Researcher: How does a nanobody grip a mostly helical surface where nonpolar patches lie among both acidic and basic side chains? A charge that suits one neighbour may repel the next. The target is a tetratricopeptide repeat protein from an unclassified Hydrogenophaga, possibly just one domain of it.

The target sequence is: MQQDITAEALFGPLPINMDQLAQLFQAARAAGEGGQTLGQARKISARDLDALCNKAMALCDEERWQEAGLIALQLALHDPRNSRFLFLAGTCLQRMMEFQAAAGLFGLSSIDNEHPIVVFRMAECLAAASQFEPAREAFDACHEMCRGHLDLRDLQDACADALTKLTQH

The starting nanobody is: QVQLQESGGGLVQSGGSLRLSCAASRNLRDFFNMGWYRQAPGNQRELVASISRVGVTNYVDSVKGRFTISRDIAENTVYLQMNSLNPEDTAVYYCKGTDDWFETLKSYWGKGTQVTVSS

Folding the sequences together gives this model.
């Protein structure tokens, strides 16, 4: 049996106020200016971060979106180029109906490696936040990314349907 | 493990109505798209109706105006209201859900429910 790992074991106590969260952002910025991630600066292995990500996903399966989201945000702070952590954080925020913030996280997740599913999630959140022109642009981009890929046909069709609905705004 | 369970099929006279239900073992918002498909003997499985995570619906032309797809997020259930049924609607009806976790699309199918429309 694989050993359980907790966010508190890797990161210490979860932030409970804005001062603690700001301290995490400051540490992440300082590490980035030194050419390393916060996780690297704190000597936290990629394997441990991935294991914690899996536990956050299990919390999502239990619909514990706030708990999962806090873990996912800390994961992203410790490895900000890991699109999986940003995608999970965005998903948790989307499920909590924090659409503007979710769109931002999905957008960050796509910076280095655009993936049609991530762009689709961003577009959904933009539309839900009533940002219709950016939503149309994102759905159109996603639709183009799906072109010629049979395994993405269902996603391409969903983009087309969404674009049609958005013509009424 | 995702499970989709269809119900509501059966035998109905031409012109009649049926309501199909698809109960999901997971929150419907986990699926970017859910839909109803049907397969008559000797034919390929075809889309009948779909509903996206944000509520956008789509229908094949042959059922527009007669069938309505809807959902109840609280009950994790998708419905297909089928009105003005005719013998050409006779098929096994399948529920499909597609999730989009972690840069992959994965589809899940129910086991199907038979709908038979007599003349």
């Amino acid at each position: 049996m694989q050993q359980d790992i907790t966010a508190e074991a890797l990161f210490g106590p979860l932030p409970i106020n804005m001062d603690q969260l700001a301290q995490l952002f400051q540490a992440a910025r300082a590490a980035g200016e030194g050419g390393q991630t916060l996780g690297q600066a704190r000597k936290i292995s990629a394997r441990d971060l991935d294991a914690l990500c899996n536990k956050a996903m299990a919390l999502c399966d239990e619909e514990r979106w706030q708990e999962a989201g806090l873990i996912a945000l800390q994961l992203a702070l410790h490895d900000p180029r890991n699109s999986r952590f940003l995608f999970l954080a965005g998903t948790c925020l989307q499920r909590m109906m924090e659409f503007q913030a979710a769109a931002g996280l999905f957008g960050l997740s796509s910076i280095d490696n655009e993936h049609p599913i991530v762009v689709f999630r961003m577009a959904e959140c933009l539309a839900a936040a009533s940002q219709f022109e950016p939503a149309r642009e994102a759905f159109d981009a996603c639709h183009e990314m799906c072109r010629g890929h049979l395994d993405l046909r269902d996603l391409q069709d969903a983009c087309a349907d969404a674009l049609t609905k958005l013509t009424q705004h | 493990q995702v499970q989709l369970q269809e119900s509501g099929g059966g035998l109905v006279q031409s012109g009649g109505s049926l309501r199909l239900s698809c109960a999901a073992s997971r929150n419907l918002r986990d699926f970017f798209n859910m839909g109803w498909y049907r397969q008559a003997p000797g034919n390929q499985r075809e889309l009948v109706a779909s509903i996206s995570r944000v509520g956008v619906t789509n229908y094949v032309d042959s059922v527009k105006g007669r069938f309505t797809i809807s959902r109840d997020i609280a009950e994790n259930t998708v419905y297909l209201q089928m009105n003005s049924l005719n013998p050409e609607d006779t098929a096994v009806y399948y529920c499909k859900g597609t999730d989009d976790w972690f840069e992959t699309l994965k589809s899940y199918w129910g086991k199907g429910t038979q709908v038979t429309v007599s003349s």

Modeller: Residues are numbered sequentially along each chain, with no antibody numbering scheme. Every structure and every effect on binding here is computed from a prediction of the interface, and none is measured.

Researcher: Take the double substitution W101L and F102H in the binder's CDR3. W101 rests against the target's C60, L88 and T91, and F102 against its M57, R84, F87 and L88. What happens?

Modeller: Predicted affinity is higher, and this mutant becomes the current lead. L101 now lies against the target's W65, while H102 keeps the contact with M57. Elsewhere, the binder's D100 gains a backbone hydrogen bond with target R121, and its E103 a hydrogen bond to target S83. Smaller side chains may let the loop settle better, but neither substitution can be credited alone.

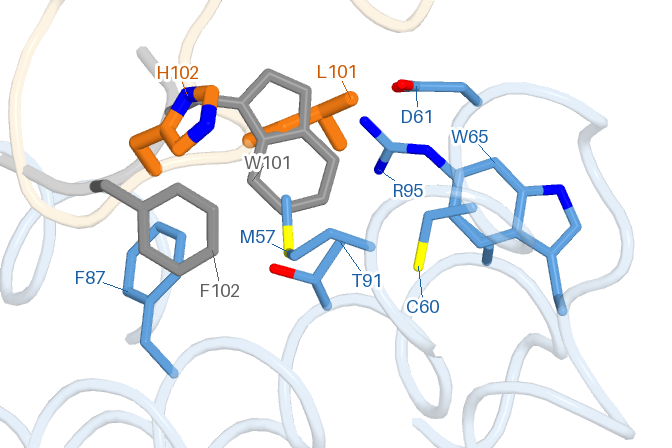
W101L and F102H near target M57, W65 and F87, with old side chains in gray, new ones in orange and target residues in blue. These views use one predicted model apiece and draw its polar contacts as dashes; the text goes by what most predictions agree on, which may be fewer bonds.

Researcher: In CDR2, the binder's R53 forms a salt bridge with target E124 but sits near the positive R95 and R121. What does R53E do?

Modeller: Computed binding goes down sharply, and the mutant cannot be placed reliably on the target. Glutamate might have suited the neighbouring arginines, but it gives up the pairing with E124. That pairing probably matters more than the repulsion the arginine endures.

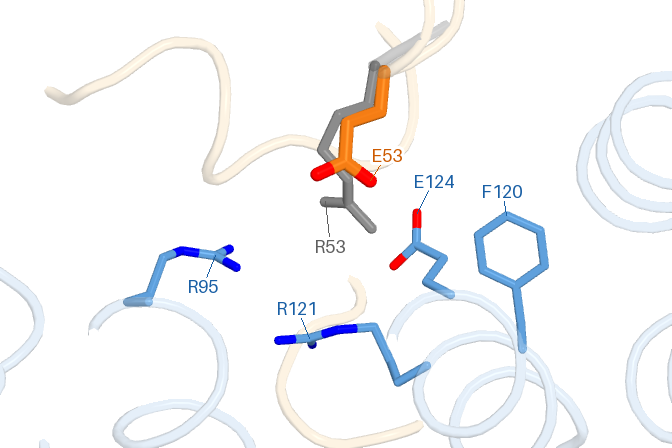
R53E laid onto the earlier design's pose, near target R95, R121 and E124.

Researcher: The binder's D100, in CDR3, touches target I117 and R121, holding R121 through a salt bridge and a backbone hydrogen bond. How does D100T fare?

Modeller: Its predicted affinity is much lower, with no dependable binding geometry. Threonine can form hydrogen bonds but has no charge to offer R121, so the missing salt bridge is the likely cause.

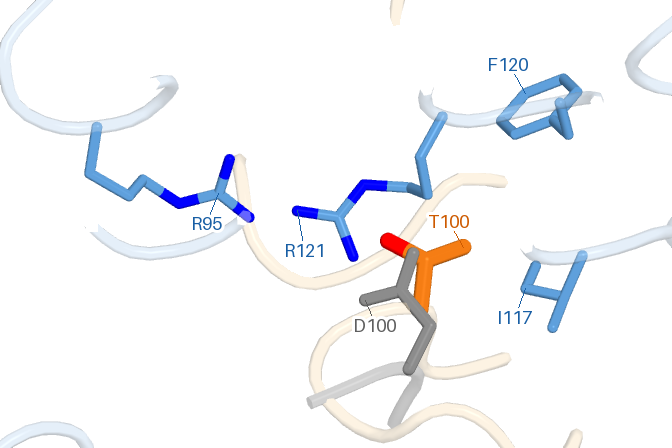
D100T with target R95, I117, F120 and R121.

Researcher: And D100S, which puts a small, unbranched hydroxyl side chain in place of that aspartate against R121?

Modeller: Computed binding again falls a long way, and the pose is uncertain. Serine lacks threonine's methyl group, so crowding by that branch is unlikely to be the explanation. Both lack the negative charge.

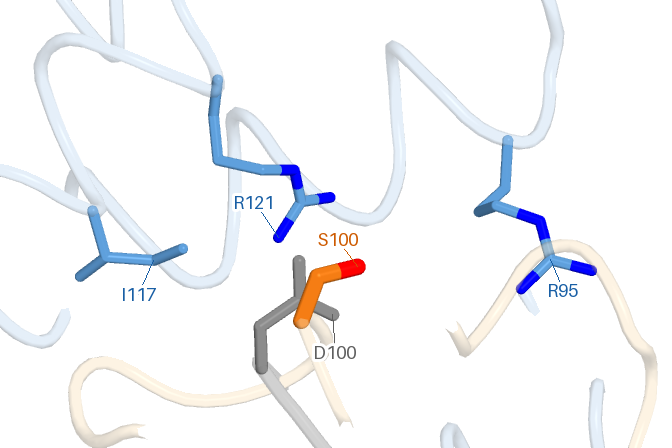
D100S with target R95, I117 and R121.

Researcher: Further along CDR3, the binder's T104 leans on H115, in a target loop. What about T104M?

Modeller: Predicted affinity is lower, and no trustworthy arrangement of the complex emerges. Methionine is longer and more flexible, so perhaps a compact side chain fits here better, though there are no reliable new contacts to check that against.

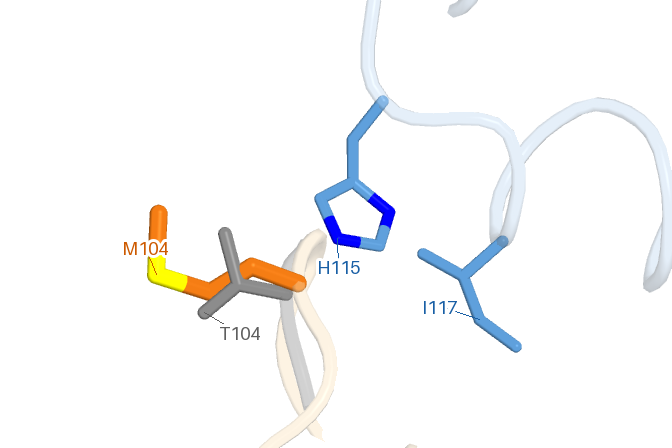
T104M beside target H115 and I117.

Researcher: D100N keeps nearly the shape of the aspartate that pairs with target R121, with an amide replacing the carboxylate. What is the result?

Modeller: There is a large drop in computed binding, and the nanobody's position is again unresolved. This is the cleanest comparison at this position, because little changes besides charge and hydrogen bonding. Together with threonine and serine, it suggests that R121 needs a negative partner and that polarity alone is not enough.

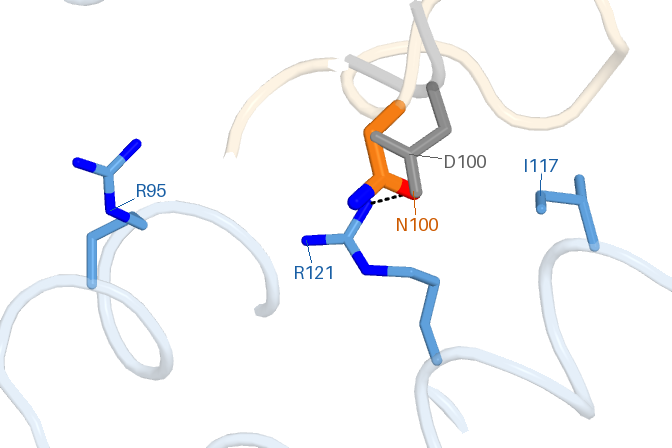
D100N facing target R95, I117 and R121.

Researcher: Suppose the threonine against target H115 becomes an acid, T104E?

Modeller: Computed binding goes down. E104 only grazes target I117. The binder's N27 loses its hold on target E63 and its D100 comes away from I117, although its V54 gains a backbone hydrogen bond to target K165. With both a nonpolar and a charged replacement lowering predicted affinity, their extra length or the loss of threonine's branched shape may be responsible.

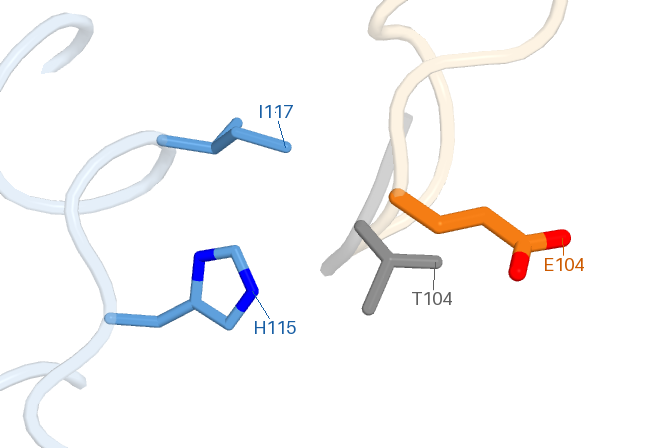
T104E near target H115 and I117.

Researcher: In CDR1, the binder's D30 makes a salt bridge with target R95 while lying close to the negative E63. What does reversing the charge with D30K do?

Modeller: It gives a lower predicted affinity and leaves the pose in doubt. Lysine could in principle pair with E63, but giving up the bridge to R95 seems to cost more than that could return.

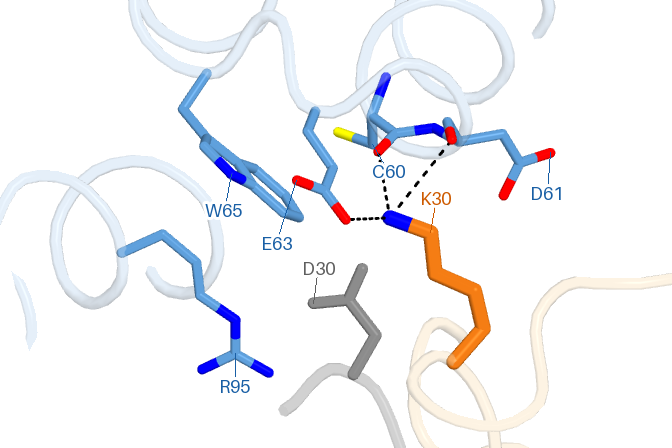
D30K among target D61, E63, W65 and R95.

Researcher: Consider R26N together with L105R. The binder's R26, in CDR1, forms a salt bridge with target D61, and its L105, in CDR3, sits against target H115 and I117.

Modeller: Computed binding goes down steeply, with no convincing placement on the target. One substitution removes a charge pair, and the other puts a charge against the nonpolar I117. Either could be costly, and this mutant cannot separate them.

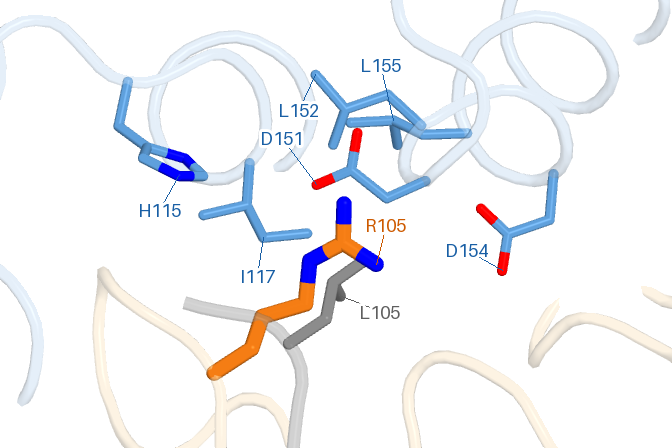
L105R with target H115, I117, L152 and L155.

Researcher: The binder's D99, in CDR3, has no lasting contact with the target. How does D99S come out?

Modeller: Predicted affinity is higher, so D99S joins L101 and H102 in the current lead. S99 makes no consistent contact either. Elsewhere, the binder's R26 settles against target D61, and its V54 meets target K165 with a backbone hydrogen bond, while its N27 loses contact with target E63 and its T104 with target H115. Contacts at position 99 don't explain the gain, which may come indirectly from loop shape or from shedding a negative charge.

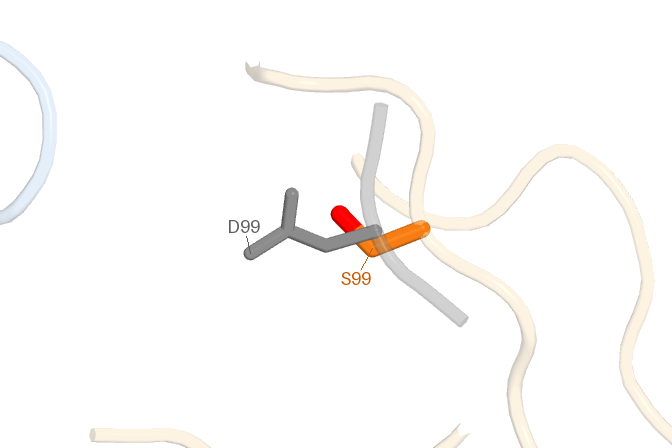
D99S, with no target residue close enough to be drawn.

Researcher: What about D30S with L101T? In the current lead, D30 still pairs with target R95 near E63, and L101 lies against target W65.

Modeller: For this pair, computed binding goes down. S30 only brushes R95, and T101 leaves W65 for glancing contacts with target D61, F87 and R121. The binder's V54 also stops resting on target K165. Losing a salt bridge and losing a nonpolar contact are both plausible causes, but their shares are unknown.

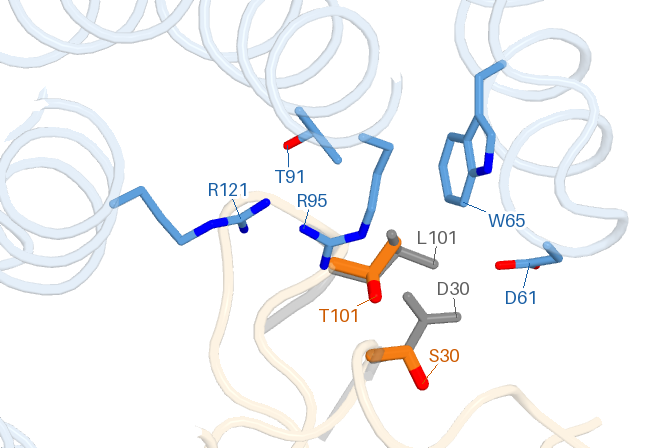
L101T and D30S with target D61, W65, R95 and R121.

Researcher: The binder's F32, in CDR1, sits against D154, L155 and A158 on a target helix. What is the effect of F32E?

Modeller: Predicted affinity is far lower, and the complex has no well-defined pose. A carboxylate here would face the nonpolar L155 and A158 and the like-charged D154. It would probably lose water without finding a partner to compensate.

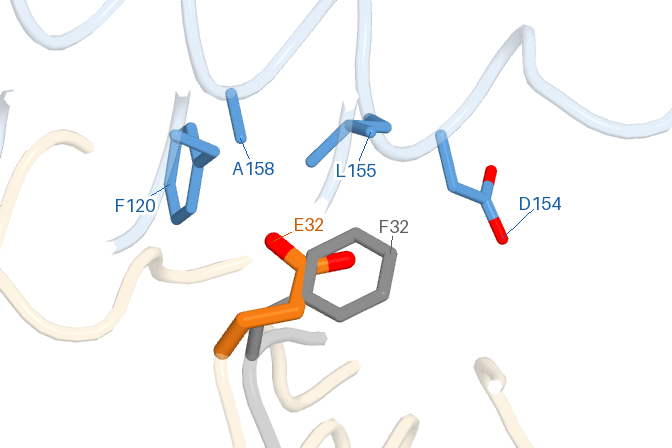
F32E by target F120, D154, L155 and A158.

Researcher: R53S replaces the arginine that bridges to target E124, near R95 and R121, with a small neutral residue. What follows?

Modeller: A large fall in computed binding, again without a reliable pose. Serine would relieve the repulsion from the target's arginines and would not repel E124, yet like glutamate it fares much worse. The simplest inference is that the salt bridge itself is needed.

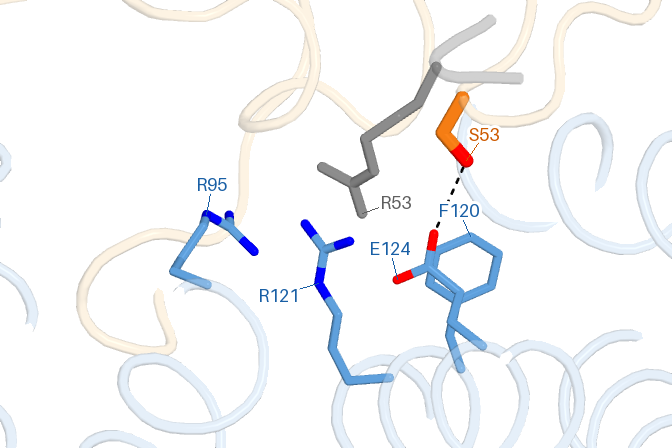
R53S near target R95, R121 and E124.

Researcher: And D30S alone, changing the aspartate between target R95 and E63 while leaving L101 in place?

Modeller: Predicted affinity is lower here too. S30 has no persistent contact with the target, and the binder's E103 loses its hydrogen bond to target S83. So D30S is unfavorable without L101T, whose own effect remains unclear. Serine and lysine both point to the value of an acid facing R95.

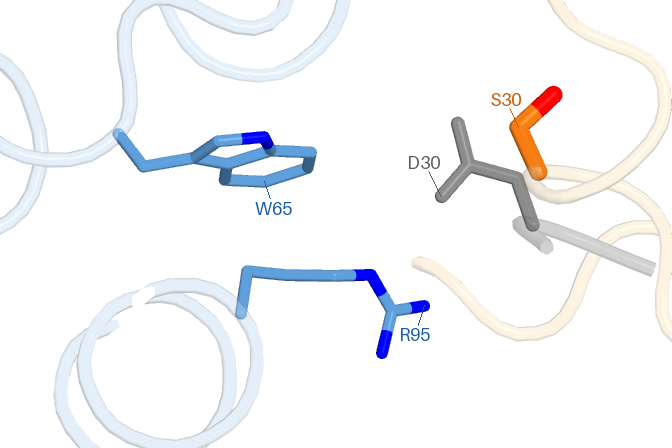
D30S with target W65 and R95.

Researcher: What does F32I do, putting a branched aliphatic side chain where the ring meets target D154, L155 and A158?

Modeller: Computed binding goes up by a large margin, and this mutant becomes the current lead. I32 keeps those contacts and also reaches target F120. The binder's T98 now touches target D154, its L105 reaches target L152, and its E103 trades contacts with target S83 and R84 for a backbone hydrogen bond with H115. Binder D100 no longer touches target I117. Isoleucine stays nonpolar, unlike glutamate, and its smaller size probably lets the surfaces fit together more closely.

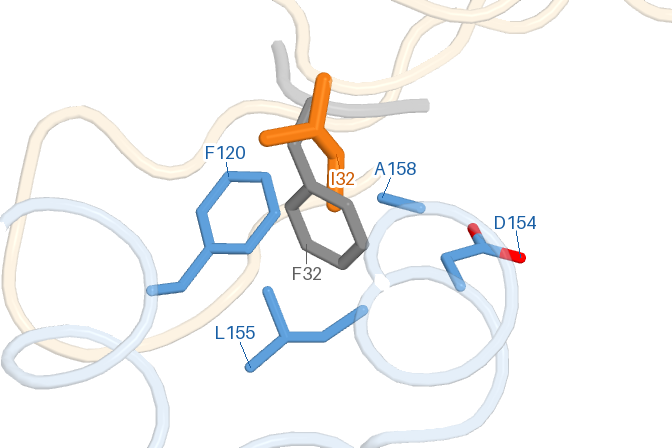
F32I against target F120, D154, L155 and A158.

Researcher: Which design is best overall?

Modeller: The one carrying F32I, D99S, W101L and F102H. Its predicted affinity is much higher than that of the starting nanobody, and its interface is modelled with confidence.

Its sequence is: QVQLQESGGGLVQSGGSLRLSCAASRNLRDFINMGWYRQAPGNQRELVASISRVGVTNYVDSVKGRFTISRDIAENTVYLQMNSLNPEDTAVYYCKGTSDLHETLKSYWGKGTQVTVSS

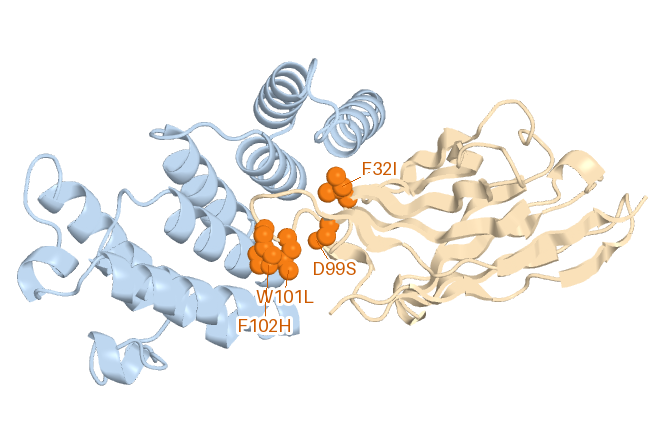
The whole final complex, with the target in pale blue, the binder in pale orange and side chains that differ from the start as orange spheres.

Researcher: So what does this target want from a binder?

Modeller: The predictions favor specific charge pairs: binder D100 with target R121, binder R53 with target E124 and, with a smaller penalty for its loss, binder D30 with target R95. Each is worth keeping even though a like charge sits nearby. The binder's R26 and K96 also pair with target D61 and D154, though neither is changed on its own.

Alongside those pairs, the predictions favor a compact nonpolar side chain at binder position 32, against target F120, L155 and A158. They prefer leucine and histidine together at 101 and 102, against target W65 and M57, over the original aromatic pair. Serine is preferred to aspartate at 99, and threonine to the longer replacements at 104. Binder L105 covers target I117, L152 and L155, which suggests keeping it nonpolar. The changes they most consistently disfavor are neutralizing or reversing the paired charges and placing an acid against the nonpolar patch beside the target's D154.